# Side-chain changes in a minibinder against a Dysgonomonas aspartate kinase

The target was an aspartate kinase, or possibly one domain of it, from an unclassified Dysgonomonas. The site lay mainly along an exposed helix rich in amide and charged side chains, approached by an 81-residue minibinder. All structures and outcomes here came from computation, and none was checked by experiment.

Target sequence: MVWQERHRQSNADSVATIGIKSNQNNHEYMELEILNKKFAVCKLQGTENINLKDEYFFIGKTNEEISLVCEESSIPSDRIECEKGWKAFKIKGTLDFSLVGILAKIATLLAENNISIFAISTYNTDYILVKKENFQNAITALKKNYKIINYDEGFDNKTCK

Starting binder: QEYLLTADILRGYINPDEVLEYFLEDLREARDEADVERLANAYGKGAIQPDGTPLFSDEEEAELLREFLAGAKEEWRRMRQ

A model of the two together, with the target as the first chain:
Amino acid sequence: MVWQERHRQSNADSVATIGIKSNQNNHEYMELEILNKKFAVCKLQGTENINLKDEYFFIGKTNEEISLVCEESSIPSDRIECEKGWKAFKIKGTLDFSLVGILAKIATLLAENNISIFAISTYNTDYILVKKENFQNAITALKKNYKIINYDEGFDNKTCK
Amino acid sequence: QEYLLTADILRGYINPDEVLEYFLEDLREARDEADVERLANAYGKGAIQPDGTPLFSDEEEAELLREFLAGAKEEWRRMRQ
Repeated sequence: MVWQERHRQSNADSVATIGIKSNQNNHEYMELEILNKKFAVCKLQGTENINLKDEYFFIGKTNEEISLVCEESSIPSDRIECEKGWKAFKIKGTLDFSLVGILAKIATLLAENNISIFAISTYNTDYILVKKENFQNAITALKKNYKIINYDEGFDNKTCK
Repeated sequence: QEYLLTADILRGYINPDEVLEYFLEDLREARDEADVERLANAYGKGAIQPDGTPLFSDEEEAELLREFLAGAKEEWRRMRQ
């Protein structure tokens, strides 16, 4: 007895692909690390209520907007808009700025599978967010070319839901 | 007697129970049938295989999605009672 039982993000070319290593001929297995958090993408009016103690948050501020990616438990009450339900992974390690094409390859593969992404580049590496309903297909598509690391699988601590 | 939502469209995921759990969480917050339809279409996608190809043919996926949507509406109506 079985169960009685956005794509707008794929248009975000805001990701700067800088310094991605080009290596076509080696047995290169880039590792992608799953973050065991659910994220929200928020538009803010101010930064006063951002929880700076979280393990992960990303702030983009321009003349036109304040954007926050934060853990779902830390969505500021004064946000203007919020998209919940994002899962994330990062390219493990530190990317050299001279490398090319790493983020582009991931984005292309996911786009070919009709999976929209929200990408964040930091000094060290790129983070890729996908909606939680697409996350398992995203991981399945990526496993062909990348090793997927999930540190939380071997750790049991009633952190639960 | 109790009925489970039919979720055959989720066969082939590594952890279909997790996907179903996420779906049910969102379904409880749906405000109308348009929301239910949007959620069912967002979640009602067939797994891809390790080689990147779809697990289900287009016809199979469409049929399984129709079943999933019908079950989702029924479950949502039950939640609102």

Initially, binder residues Tyr13, Ile14, Asn15 and Val19 gathered around target Gln136, while the loop from Lys45 to Ile48 lay against target Asn134, Asn137, Thr140 and Ala141. Binder Glu25 and Asp26 formed salt bridges with target Lys38 and Lys132, respectively. Each mutant was made from, and compared with, the best design so far, the incumbent. All changes were in the binder.

## 1. E18D

Glu18, in the binder's second helix, only grazed target Gln136. Shortening it to aspartate decreased predicted affinity sharply. No reliable binding arrangement emerged. Since the charge was conserved, the side chain's reach or glutamate's greater helix propensity may have mattered.

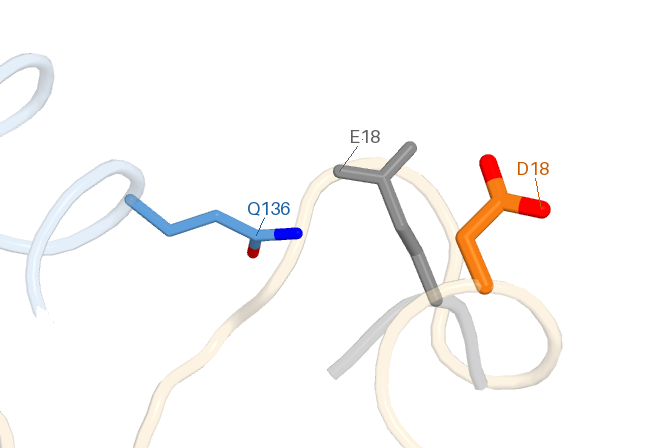
E18D overlaid near target Gln136, with the old side chain gray, the new one orange and target residues blue. Here and below, any dashes link polar atoms that lie close in one sampled model; the text follows the consensus of the predictions, so the two can differ.

## 2. E2L+L4E

Neither Glu2, in the opening loop, nor Leu4, in the first helix, touched the target consistently. With the two swapped, the mutant was predicted to bind worse. Both positions stayed uninvolved, but the binder shifted: Ile14 gained packing against target Lys143 and Glu18 a hydrogen bond to Gln136, while Tyr13 left target Asn137. The effect was presumably indirect.

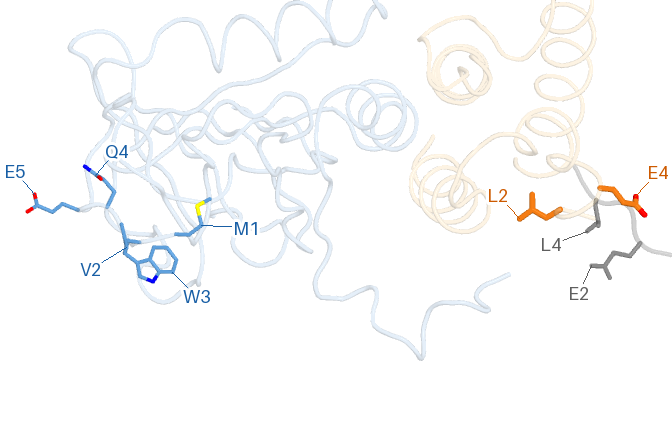
E2L+L4E with target residues Met1 to Glu5.

## 3. E18T+D51W

Glu18 brushed target Gln136, and Asp51, in a loop, brushed target Lys144. Replacing both was computed to be highly unfavorable, and the binder's placement became uncertain. Threonine suits helices poorly and tryptophan adds considerable bulk, but their effects could not be separated.

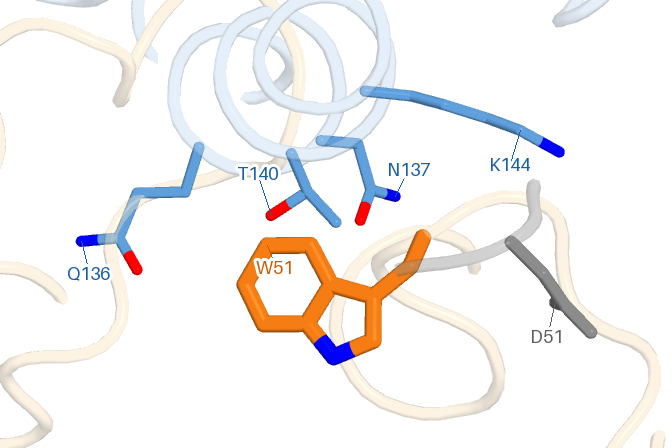
D51W overlaid near target Asn137, Thr140 and Lys144.

## 4. P16T

Pro16, early in the second helix, made marginal contact with target Gln136. Threonine was expected to hurt considerably. Although it rested against Gln136, the binder moved and Ile14 lost its backbone hydrogen bond to that residue. Proline's rigid ring may have helped position the preceding loop.

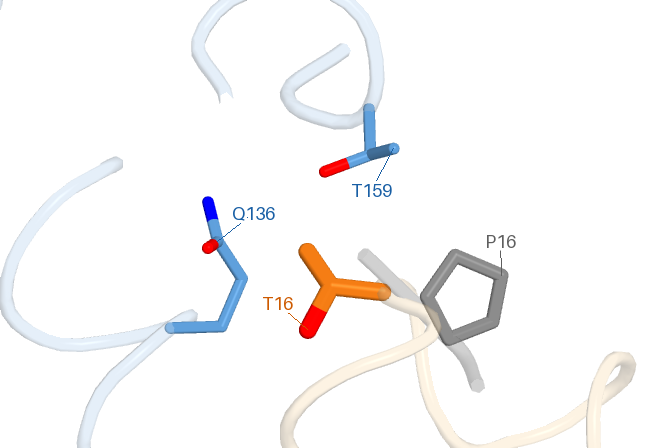
P16T with target Gln136 and Thr159.

## 5. L5F+F68V

Leu5, in the first helix, and Phe68, in the fourth, had no lasting target contacts. Predicted affinity increased when both were changed, and this mutant became the incumbent. Neither new residue engaged the target. In a shifted arrangement, however, Glu18 hydrogen-bonded to target Gln136 and Glu25 added a salt bridge to target Lys132, while Ile14 lost its backbone bond. Repacking within the binder was a plausible cause, with neither change individually credited.

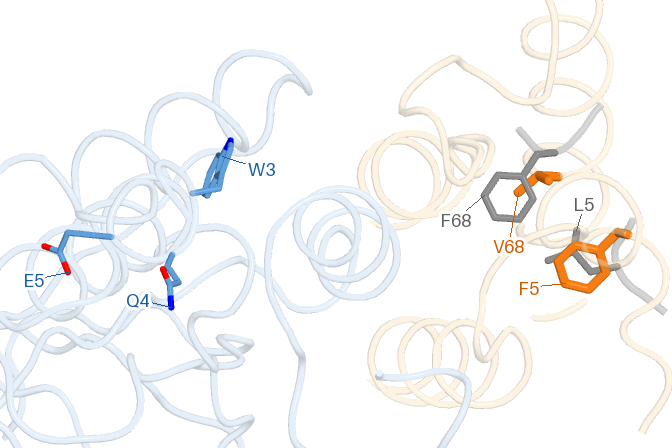
L5F+F68V with target Trp3, Gln4 and Glu5.

## 6. K45R

Lys45, in a binder loop, hydrogen-bonded to target Asn134. Arginine was predicted to impair binding. It kept that bond and added others to the backbone of target Asn113 and Asn114, so the contacts did not explain the loss. Desolvating or ordering the larger group may have cost more than the bonds returned.

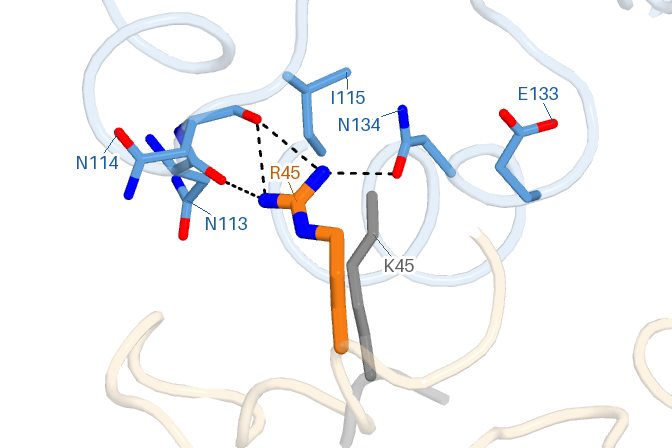
K45R with target Asn113, Asn114 and Asn134.

## 7. E18N

In the incumbent, Glu18 hydrogen-bonded to target Gln136. With asparagine there, the mutant was predicted to bind far worse and had no dependable docking position. Like aspartate, asparagine is shorter and less suited to helices, which suggested that polarity alone was insufficient.

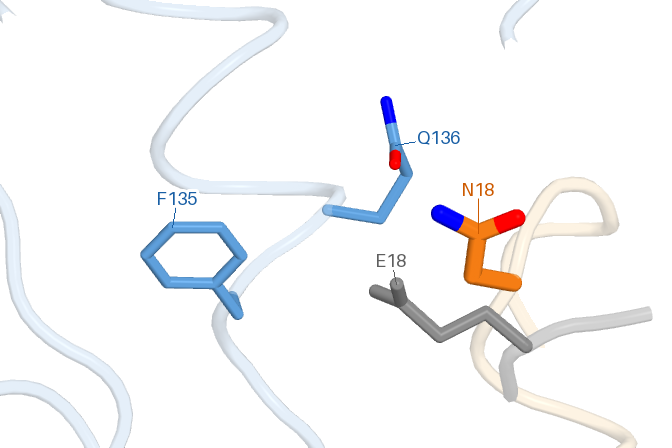
E18N with target Phe135 and Gln136.

## 8. I14Y

Ile14, in the loop before the second helix, lightly touched target Gln136, Ile139, Thr140 and Lys143. Tyrosine was computed to be favorable, and this mutant took over as incumbent, retaining L5F+F68V. Tyr14 packed against Gln136 and Ile139, and the backbone hydrogen bond to Gln136 returned. The broad ring probably covered this partly nonpolar patch better and steadied the loop.

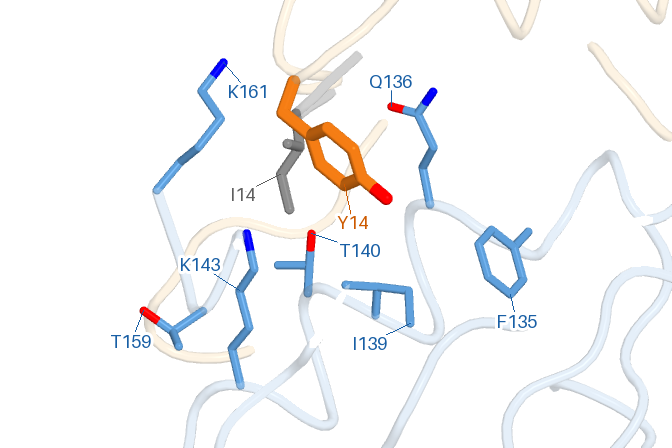
I14Y with target Gln136, Ile139, Thr140 and Lys143.

## 9. E18R+A47L

Glu18 held its hydrogen bond to target Gln136, while the loop residue Ala47 just reached target Asn137. Changing both caused a steep decrease in predicted affinity and left the complex poorly defined. Charge reversal at an already sensitive position was a likely contributor, though leucine might also have crowded the loop.

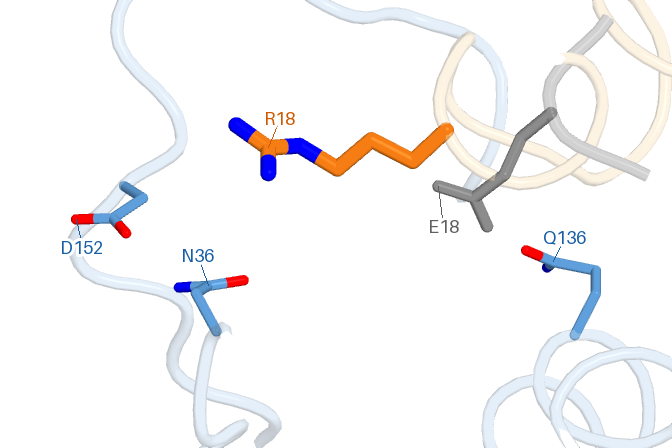
E18R with target Asn36, Gln136 and Asp152.

## 10. V19H+A42K

Val19, in the second helix, lay against target Gln136, and Ala42, in the third, against target Glu133. The pair of changes was expected to hurt badly. Both new residues contacted Glu133, but Lys42 also approached the like-charged target Lys131. The binder shifted, gaining Tyr22 packing on target Lys38 and Ile48 packing on target Asn113, while Tyr14 lost its hold on Gln136 and Tyr13 left Asn137. Added bulk or repulsion could have displaced it.

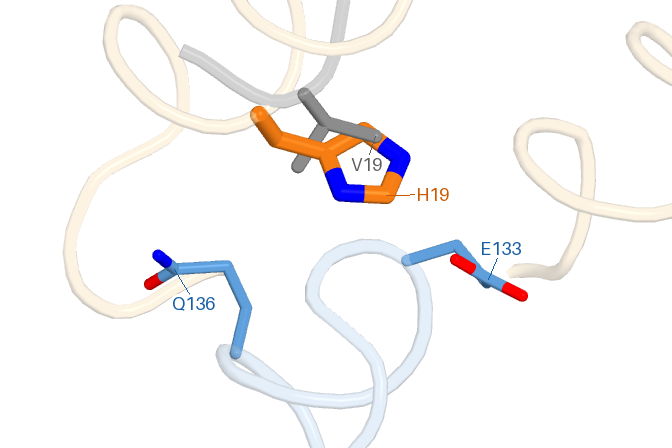
V19H with target Glu133 and Gln136.

## 11. Y14P+D51A

Tyr14 packed against target Gln136 and Ile139 and bonded to Gln136 through its backbone; Asp51 skimmed target Lys144. This mutant was predicted to bind much worse, with no convincing placement. Proline removes the aromatic ring and constrains the backbone, but losing Asp51 could also have been responsible.

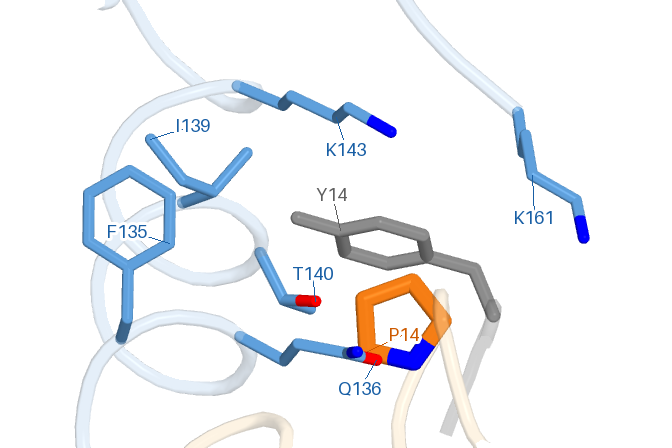
Y14P overlaid near target Gln136, Ile139 and Thr140.

## 12. D51E+G52M

Asp51 and its loop neighbor Gly52 both lay at the fringe of target Lys144, with Gly52 also near target Asn113. Together the changes were computed to be strongly unfavorable, and the binding mode was unresolved. Charge was preserved, so loop geometry was a possible cause: aspartate and glycine both suit tight turns.

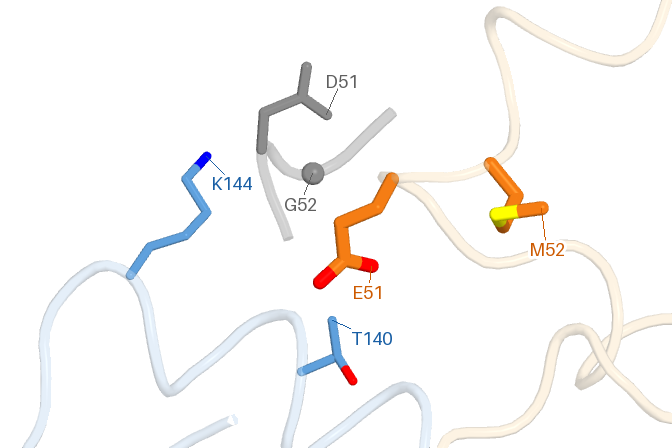
D51E+G52M overlaid near target Thr140 and Lys144.

## 13. D26Y+D51Q

Asp26, in the second helix, formed a salt bridge with target Lys132 while sitting near the like-charged Glu133; Asp51 scarcely touched target Lys144. Replacing both was predicted to impair binding severely. No trustworthy complex resulted. Two negative charges had been removed opposite lysines, and either loss could have mattered.

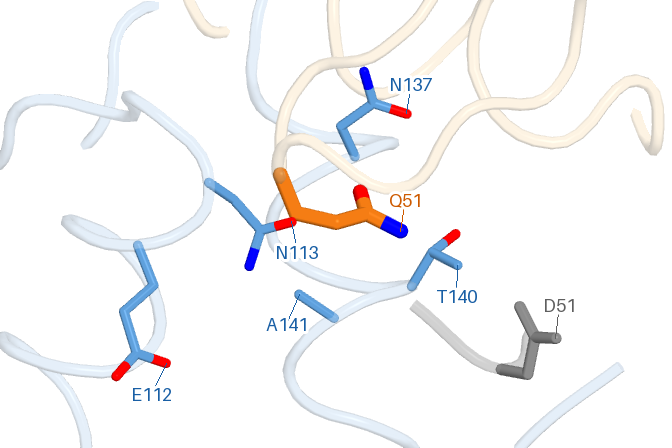
D51Q overlaid near target Asn113, Asn137 and Thr140.

## 14. Y14F+K45A

Tyr14 covered target Gln136 and Ile139, and Lys45 hydrogen-bonded to target Asn134. Predicted affinity decreased greatly with this pair, and the docking position became unreliable. Phenylalanine kept the ring, whereas alanine could not supply lysine's hydrogen bond. That made K45A a suspect, without excluding a role for the tyrosine hydroxyl.

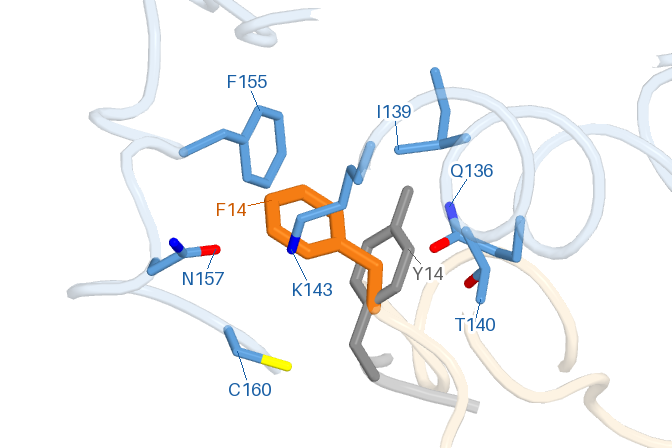
Y14F with target Gln136, Ile139, Thr140 and Lys143.

## 15. D26H

Asp26 sat close to two opposite target charges, its partner Lys132 and the acidic Glu133. Histidine alone was expected to hurt greatly, and the binder found no well-defined position. The salt bridge apparently outweighed any repulsion from Glu133, consistent with the mutant containing D26Y.

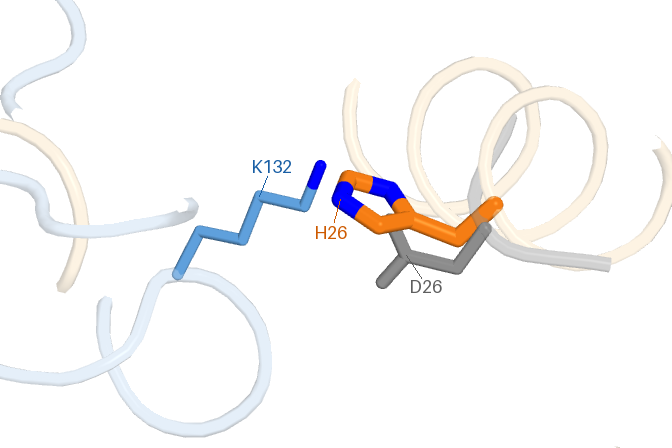
D26H overlaid near target Lys132.

## 16. D51L

Asp51 made only glancing contact with target Lys144. Leucine was computed to be very unfavorable, yielding no credible arrangement. So faint a contact did not explain the result. Aspartate may instead have stabilized its own loop, an inference that also fitted the four double mutants at this position.

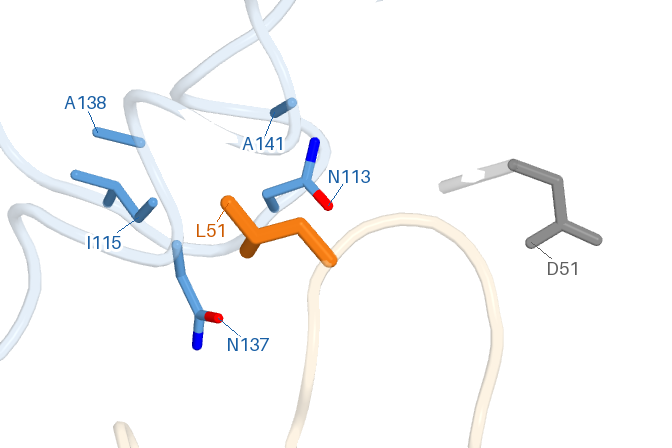
D51L overlaid near target Asn113, Ile115, Asn137 and Ala141.

## What the predictions favored

The best design carried L5F+F68V+I14Y. It was predicted to bind far better than the starting binder, with a confidently modelled interface.

Final binder: QEYLFTADILRGYYNPDEVLEYFLEDLREARDEADVERLANAYGKGAIQPDGTPLFSDEEEAELLREVLAGAKEEWRRMRQ

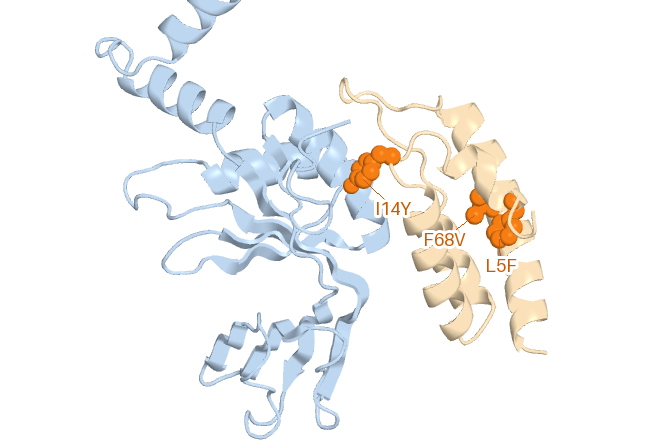
The final complex, with the target pale blue, the binder pale orange and side chains differing from the start as orange spheres.

Target Gln136 was the hub, hydrogen-bonded by the backbones of binder Tyr14 and Asn15 and by Glu18, with Tyr13 and Val19 packed alongside. Here the predictions favored tyrosine at 14, reaching target Ile139, a rigid proline at 16 and a full-length glutamate at 18.

The target's lysines called for acidic partners: binder Glu25 paired with Lys38 and Lys132, Asp26 with Lys132, and Glu29 with Lys84. Binder Tyr22 packed against Lys132, and Ala42 and Tyr43 against Glu133. In the binder's other contact loop, lysine was preferred to arginine at 45 opposite target Asn134. The backbones of Gly46 and Ile48 bonded to target Asn137, and the nonpolar Ile48 covered Thr140 and Ala141.

The predictions argued for keeping Phe5 and Val68 together, and against shortening Glu18, neutralizing Asp26, replacing Asp51, or enlarging Val19 and Ala42 jointly. Faint contact with this target did not mean that a position was free to change.